Nanobody variants against an Oxalobacteraceae cupin protein

The target is an (S)-ureidoglycine aminohydrolase cupin domain-containing protein from Oxalobacteraceae.

Target sequence: MTTATIISYAEIQPDISVRQPDPEMRVKGAPQRTTRSYFVDPSFGLSSGIWSAETGAYKISMAASKHEFFHILTGKVEISCDSTGAVKSFGPGDTGIIPPGFKGMFEILENASKFYVVTDRNI

Starting nanobody, numbered sequentially: EVQLVESGGGLVQPGRSLTLSCAASGFTVRNAAMGWYRQAPGKQRELVAAIQGSYTGYADSVKGRFTISRDNAKNSIYLQMNSLRPEDTALYYCAARPDIHDYTKYWGQGTQVTVSS

Folding the sequences together gives this model.
């Protein structure tokens, strides 16, 4: 019998992954991205943690099944929409969602970090 | 260039076991989000098992029978499939998404598993 318990990120070690954007997606530089994955439940398509990146810019395209919630901890980022040209800026304390099907550009203006929760039923 | 190459599929009788392999290149599997999907004819592709770092997860239909694992030295993941059933018959795909902002799940070509007497 399994007992559900509250999980604190302070009490676990994250799994760490480091990767630059694929060359064909790069717009400015080749920013190193670091993911500290604190909690993952692949059977529910859930992942969460702290993501950080160096300055630069690259294209993003969200699958129709994917949501990203984020909360900026440090730095400054801009997310721009390909179809409308709209640009939204986020700094420390700002929160947003990158919705399913979004296509655009993610730019890191100052080395940045964010809490994220990603859901994707088709991980 | 990211590539995923599956192998190990075949025809097996119900109740038997099979091990699938997925060799990755163009990224390191150690901390990447990776998984196995399957697609039966006329059905939608479904997640079977996933691995990221120390975390694993399984679809309810395979829990207790299938085990996903990773070999960092061979840059590969595996799916051990025990107690196979006819309903496990499908084309099995390896998939990866190394970063939360990578658009594409990178997919292999698939390897066929057929469970039939």
């Amino acid at each position: 019998m399994t007992t559900a318990t509250i999980i604190s990120y302070a009490e676990i070690q994250p799994d760490i992954s480091v990767r630059q954007p694929d060359p064909e997606m790069r717009v400015k530089g080749a920013p190193q991205r670091t993911t500290r994955s604190y909690f993952v439940d692949p059977s529910f398509g859930l992942s969460s943690g702290i993501w950080s990146a160096e300055t630069g810019a690259y294209k993003i395209s969200m699958a129709a099944s994917k949501h990203e919630f984020f909360h900026i901890l440090t730095g400054k980022v801009e997310i721009s929409c390909d179809s409308t040209g709209a640009v939204k800026s986020f700094g420390p304390g700002d929160t947003g969602i990158i919705p399913p099907g979004f296509k655009g550009m993610f730019e890191i203006l100052e080395n940045a970090s964010k809490f994220y929760v990603v859901t994707d039923r088709n991980i | 260039e990211v590539q995923l190459v599956e192998s190990g599929g075949g025809l097996v009788q119900p109740g038997r076991s099979l091990t699938l392999s997925c060799a990755a290149s163009g990224f390191t599997v150690r901390n990447a989000a990776m998984g196995w999907y399957r697609q039966a004819p006329g059905k939608q592709r479904e997640l079977v098992a996933a691995i990221q770092g120390s975390y694993t997860g399984y679809a309810d239909s395979v829990k207790g029978r299938f085990t996903i694992s990773r070999d960092n030295a061979k840059n590969s993941i595996y799916l051990q499939m025990n107690s196979l059933r006819p309903e496990d018959t499908a084309l099995y795909y390896c998939a990866a998404r190394p970063d939360i902002h990578d658009y594409t799940k990178y997919w292999g070509q698939g390897t066929q598993v057929t469970v039939s007497s």

All structures and binding outcomes here are computed predictions, not laboratory measurements.

Step 1. The binder takes Asn31→Gln/Tyr103→Asn. In CDR1, Asn31 touches target Ile16 and Ser17 and hydrogen-bonds to the Ile16 backbone; in CDR3, Tyr103 rests against target Ser61. The pair scores below the starting design, which remains the current lead. The variant cannot be placed reliably on the target, and neither change can be blamed alone.

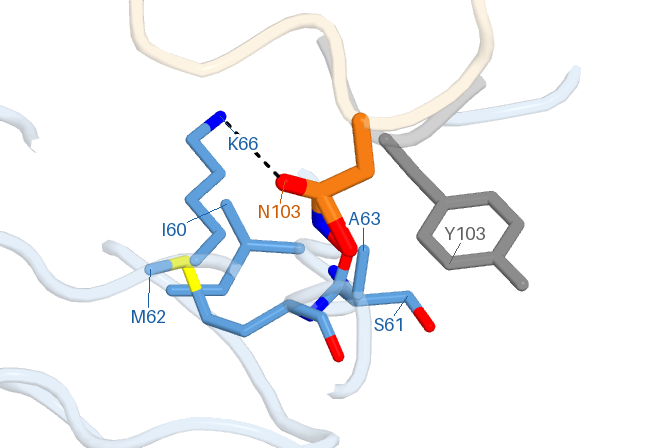
Tyr103→Asn near target Ile60, Ser61 and Lys66, with the old side chain gray, the new one orange and target residues blue. Here and below, any dashes link polar atoms that lie close in one sampled model; some don't hold up in repeat predictions, and the text doesn't count them.

Step 2. Asn31→Asp/Tyr55→Val alters the same CDR1 position along with CDR2, where Tyr55 touches target Val40 and hydrogen-bonds to the backbone of target Tyr38. The result is a predicted loss, with no dependable binding geometry. Either the added negative charge or valine's shorter reach could be responsible.

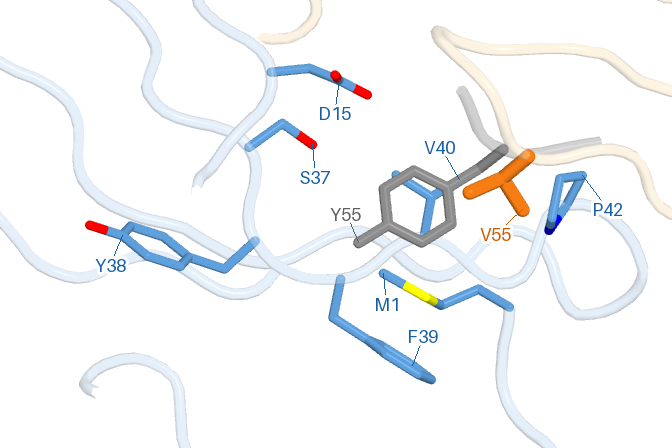
Tyr55→Val beside target Tyr38, Phe39 and Val40.

Step 3. Gln52→Leu replaces a CDR2 residue that lies against target Val40. It comes out behind in the prediction, and its placement is uncertain. Leucine looks a natural partner for valine, but the site may need glutamine's shape or polar tip.

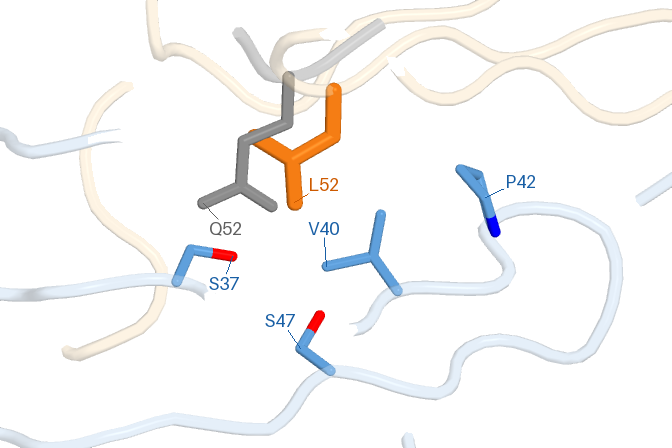
Gln52→Leu near target Ser37, Val40 and Pro42.

Step 4. Arg97→Lys changes a CDR3 residue that forms a salt bridge with target Asp120 and sits near the like charge of target Lys66. The variant scores about level with the current lead and is not kept. Lysine preserves the salt bridge, which probably explains why the swap is tolerated.

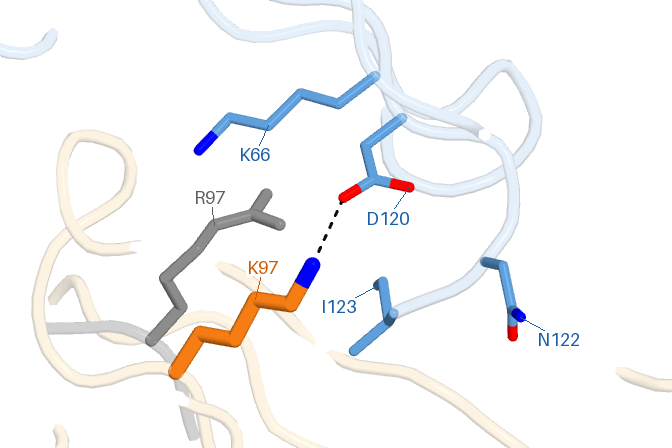
Arg97→Lys with target Lys66, Asp120 and Ile123.

Step 5. Gln52→Leu/Arg97→Trp replaces the binder's partners for target Val40 and Asp120, respectively. The prediction is a loss, with no trustworthy arrangement of the complex. Tryptophan cannot form a salt bridge, but Leu52 already scores lower by itself, so tryptophan's share is unclear.

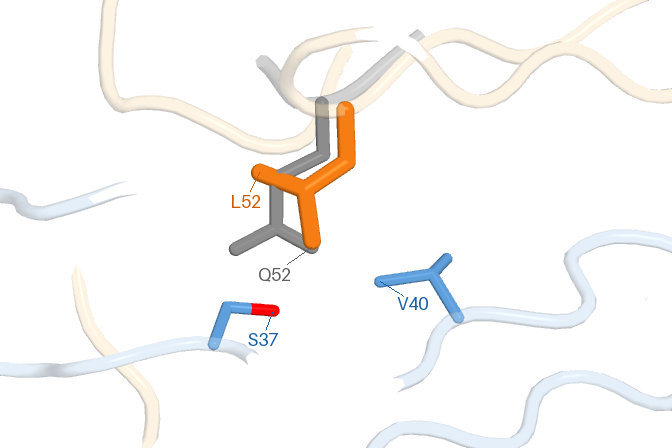
Gln52→Leu next to target Ser37 and Val40.

Step 6. Tyr103→His puts a smaller ring at the binder position touching target Ser61. The prediction is essentially unchanged, and tyrosine stays. Histidine keeps the Ser61 contact and reaches target Met25, while binder Asp99 loses a hydrogen bond to target Thr35. These differences may offset each other.

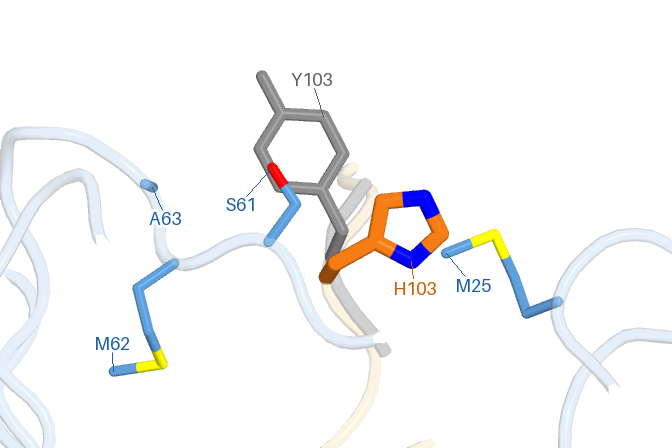
Tyr103→His near target Met25 and Ser61.

Step 7. Tyr55→Ile/Tyr103→Met removes two binder rings, the first contacting target Tyr38 and Val40, the second target Ser61. The combination scores below the current lead, and its contacts cannot be read with confidence. Isoleucine's side chain cannot hydrogen-bond to Tyr38, but its effect is not separable from methionine's.

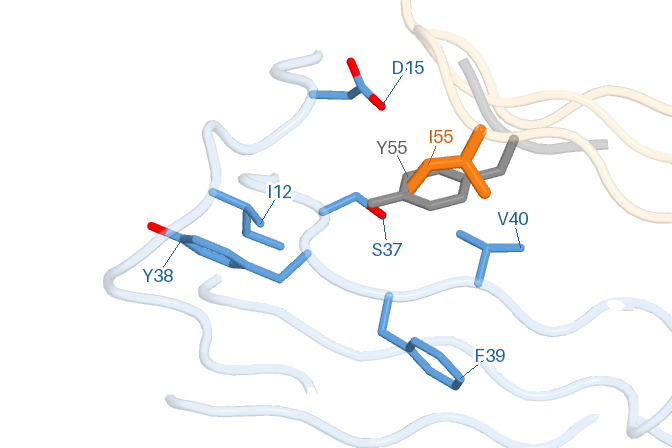
Tyr55→Ile beside target Tyr38, Phe39 and Val40.

Step 8. His101→Gly removes a CDR3 side chain that nestles among target Trp51, Tyr58, Ile60 and Phe106 and hydrogen-bonds to Tyr58, Glu68 and Lys114. A predicted loss follows, and the binder has no well-defined position. Glycine presumably leaves this pocket empty and may also loosen the loop.

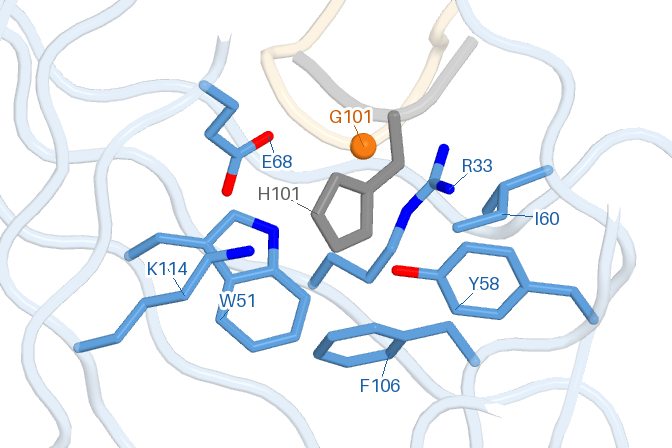
His101→Gly among target Trp51, Tyr58, Glu68 and Lys114.

Step 9. Lys105→Ile replaces a CDR3 residue that forms a salt bridge with target Asp120. It comes out ahead in the prediction and becomes the current lead. Isoleucine only grazes target Ile123, but binder Arg97 now lies against that residue and hydrogen-bonds to its backbone. The benefit may therefore be indirect, through a better fit around the end of the target chain.

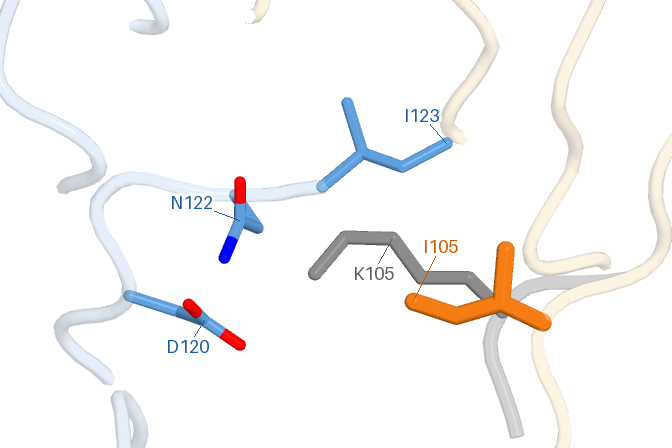
Lys105→Ile near target Asp120, Asn122 and Ile123.

Step 10. Tyr55→Arg changes a binder residue that now touches target Val40 and Pro42 and still bonds to the Tyr38 backbone. This is a predicted gain and is carried forward. Arginine gives up that bond, keeps the other contacts and adds target Phe39, while binder Asp99 gains a hydrogen bond to target Thr35. Its length may suit this surface, and its charge may complement nearby target Asp41.

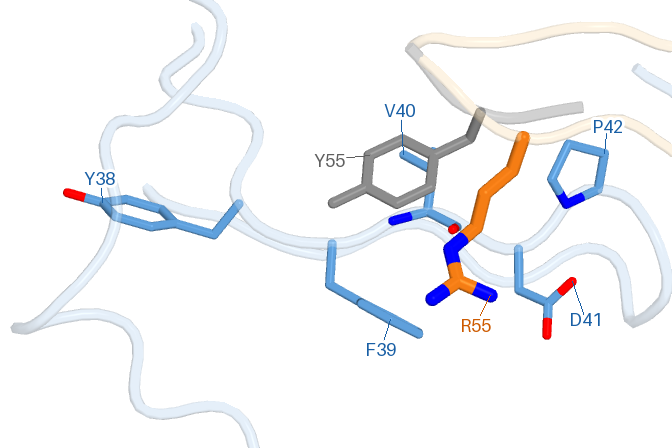
Tyr55→Arg along target Phe39, Val40, Asp41 and Pro42.

Step 11. His101→Ile puts a nonpolar binder side chain in the pocket, where histidine currently touches target Trp51 and Tyr116 and hydrogen-bonds to Glu68 and Lys114. It scores far below the current lead. Isoleucine touches the same residues without those bonds, and binder Asp99 loses its salt bridge to target Arg33. Filling the pocket seems insufficient when its charged groups lack a polar partner.

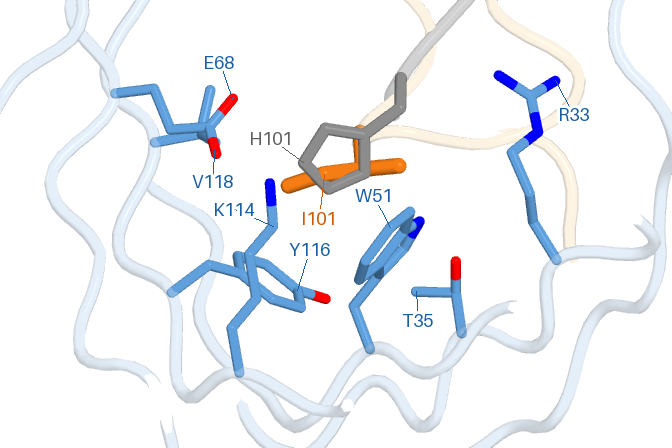
His101→Ile among target Trp51, Glu68, Lys114 and Tyr116.

Step 12. Pro98→Leu alters the CDR3 residue resting against target Arg19. The variant scores above the current lead and replaces it. Leucine touches the same arginine, and binder Tyr106 loses a hydrogen bond to target Asp22, so the contacts do not explain the gain. Relief of proline's backbone constraint is one possibility.

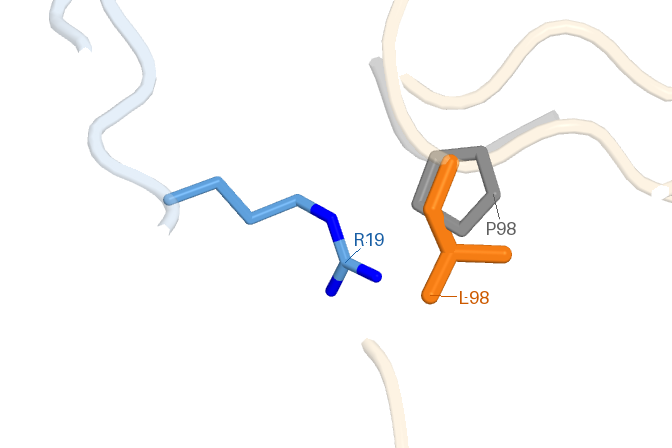
Pro98→Leu beside target Arg19.

Step 13. Arg97→Trp is made alone, with the binder's arginine now touching target Ile123 and bonding to its backbone. The predicted loss is large, and no reliable complex emerges. Given the earlier tolerance of lysine, this site probably prefers a slender, positive side chain to a bulky ring.

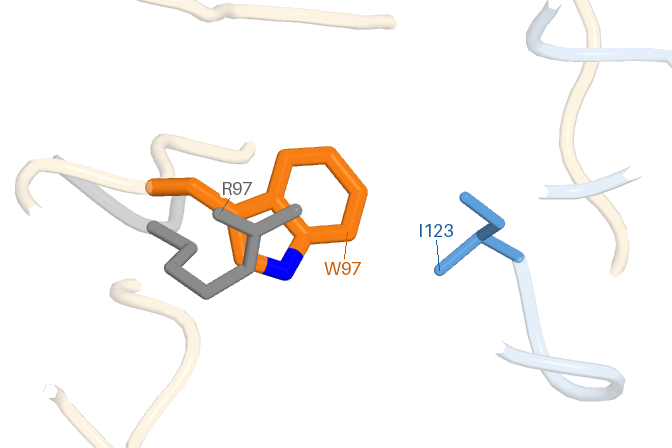
Arg97→Trp next to target Ile123.

Step 14. Gln52→Tyr/Tyr103→Glu changes the binder's contact with target Val40 and its contact with target Ile60 and Ser61. The pair comes out behind in the prediction. Tyr52 still meets Val40, while Glu103 keeps Ser61, loses Ile60 and forms a salt bridge with target Lys66. The new charge pair is evidently not enough, though either change could carry the cost.

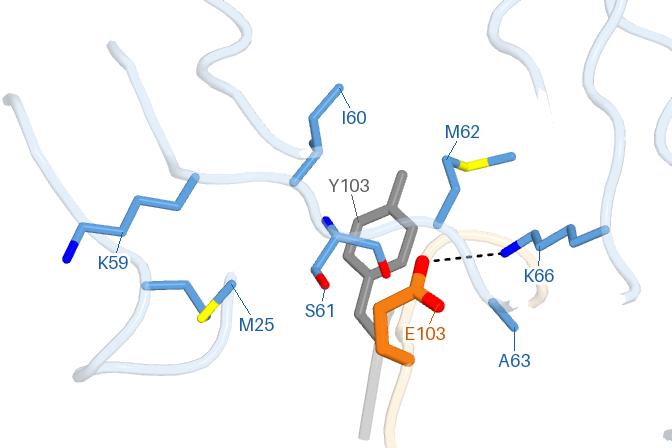
Tyr103→Glu near target Ile60, Ser61 and Lys66.

Step 15. Tyr103→Trp enlarges the binder ring lying against target Ile60 and Ser61. It scores below the current lead. Tryptophan retains Ser61 but trades Ile60 for target Met25, suggesting that the larger ring sits less comfortably here.

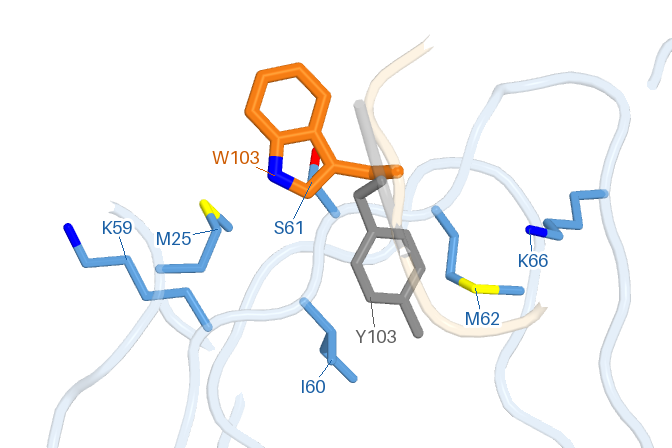
Tyr103→Trp with target Met25, Ile60 and Ser61.

Step 16. Ile100→Tyr/Ile105→Met changes two CDR3 residues. Ile100 touches target Ser47, Tyr116 and Val118 and bonds through its backbone to Lys66; Ile105 touches target Ile123. The prediction puts the pair far behind. Met105 keeps its partner, whereas Tyr100 exchanges Ser47 for target Thr35 and Trp51, and binder His101 loses a backbone hydrogen bond to target Arg33. Crowding by tyrosine is plausible, but neither change is tested alone.

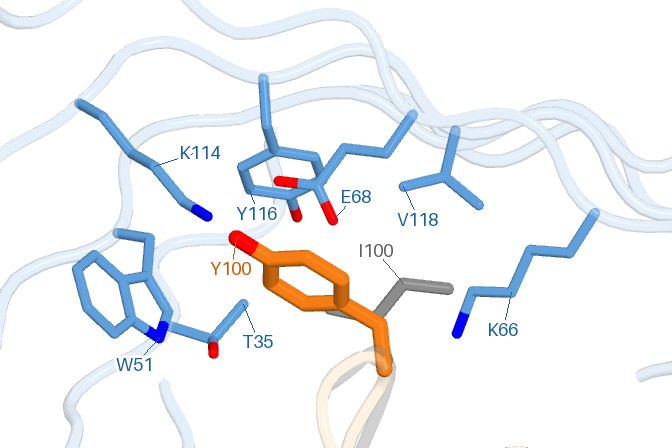
Ile100→Tyr among target Thr35, Trp51, Tyr116 and Val118.

Step 17. Tyr103→Arg puts a positive charge where the binder meets target Ile60 and Ser61. The outcome is a large predicted loss. Arginine leaves both for a salt bridge with target Asp22, the binder shifts, and its framework Leu47 loses contact with target Asn122 and Ile123. The bridge may come at the expense of the wider fit.

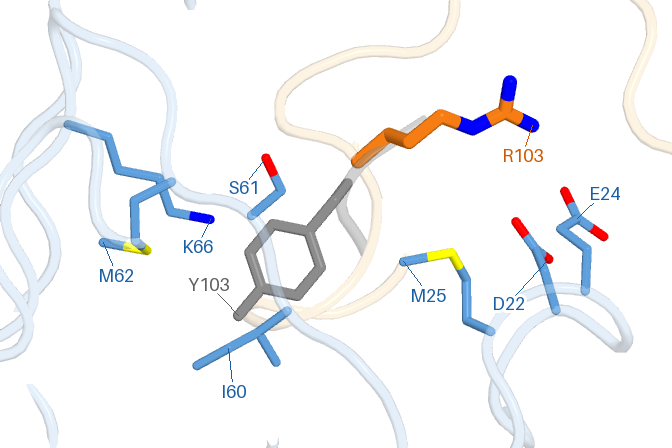
Tyr103→Arg near target Asp22, Ile60 and Ser61.

Step 18. Asn31→Thr/Tyr103→His changes a binder asparagine that now only brushes target Asp15 and the tyrosine against target Ile60 and Ser61. Together they give a predicted gain and are kept. Thr31 sits more fully against Asp15, His103 moves to target Met25, and binder Arg55 gains contact with target Asp41. Histidine alone is neutral in an earlier background, so the gain could reflect threonine, the pairing or the changed surroundings.

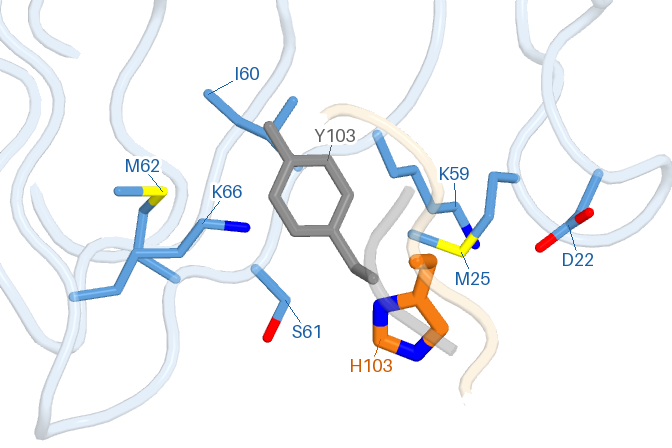
Tyr103→His with target Met25, Ile60 and Ser61.

The best design carries Asn31→Thr/Tyr55→Arg/Pro98→Leu/Tyr103→His/Lys105→Ile. It scores far above the start, with a confidently predicted interface.

Final sequence: EVQLVESGGGLVQPGRSLTLSCAASGFTVRTAAMGWYRQAPGKQRELVAAIQGSRTGYADSVKGRFTISRDNAKNSIYLQMNSLRPEDTALYYCAARLDIHDHTIYWGQGTQVTVSS

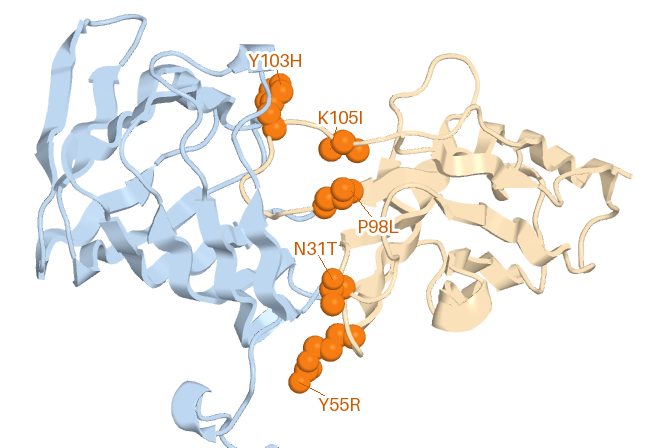
The whole final complex, with the target pale blue, the binder pale orange and side chains that differ from the start as orange spheres.

The predictions favor an interface carried by CDR3. Binder position 101 suits histidine, whose ring meets target Trp51 and Tyr116 while hydrogen-bonding to Glu68. Beside it, Ile100 offers a compact hydrophobic side chain to target Tyr116 and Val118. Binder Asp99 and Asp102, never varied, supply polar contacts, the first to target Ser17 and Thr35 and the second to target Arg19 and Arg33. Leucine is preferred to proline at 98, and Arg97 with isoleucine at 105 suits the region around target Ile123, which framework Tyr37 and Leu47 also touch.

Around this core, the predictions favor Gln52 against target Val40, Arg55 along target Phe39 and Asp41, and a modest ring at 103, with His103 and Thr31 the best pairing tried. They disfavor glycine or isoleucine at 101, tryptophan at 97, leucine at 52, and tryptophan or arginine at 103. Tyrosine at 100 is suspect, though tested only in a pair. A salt bridge alone is a poor guide here: the variants that add one at 103 score lower, while the change that removes one at 105 scores higher.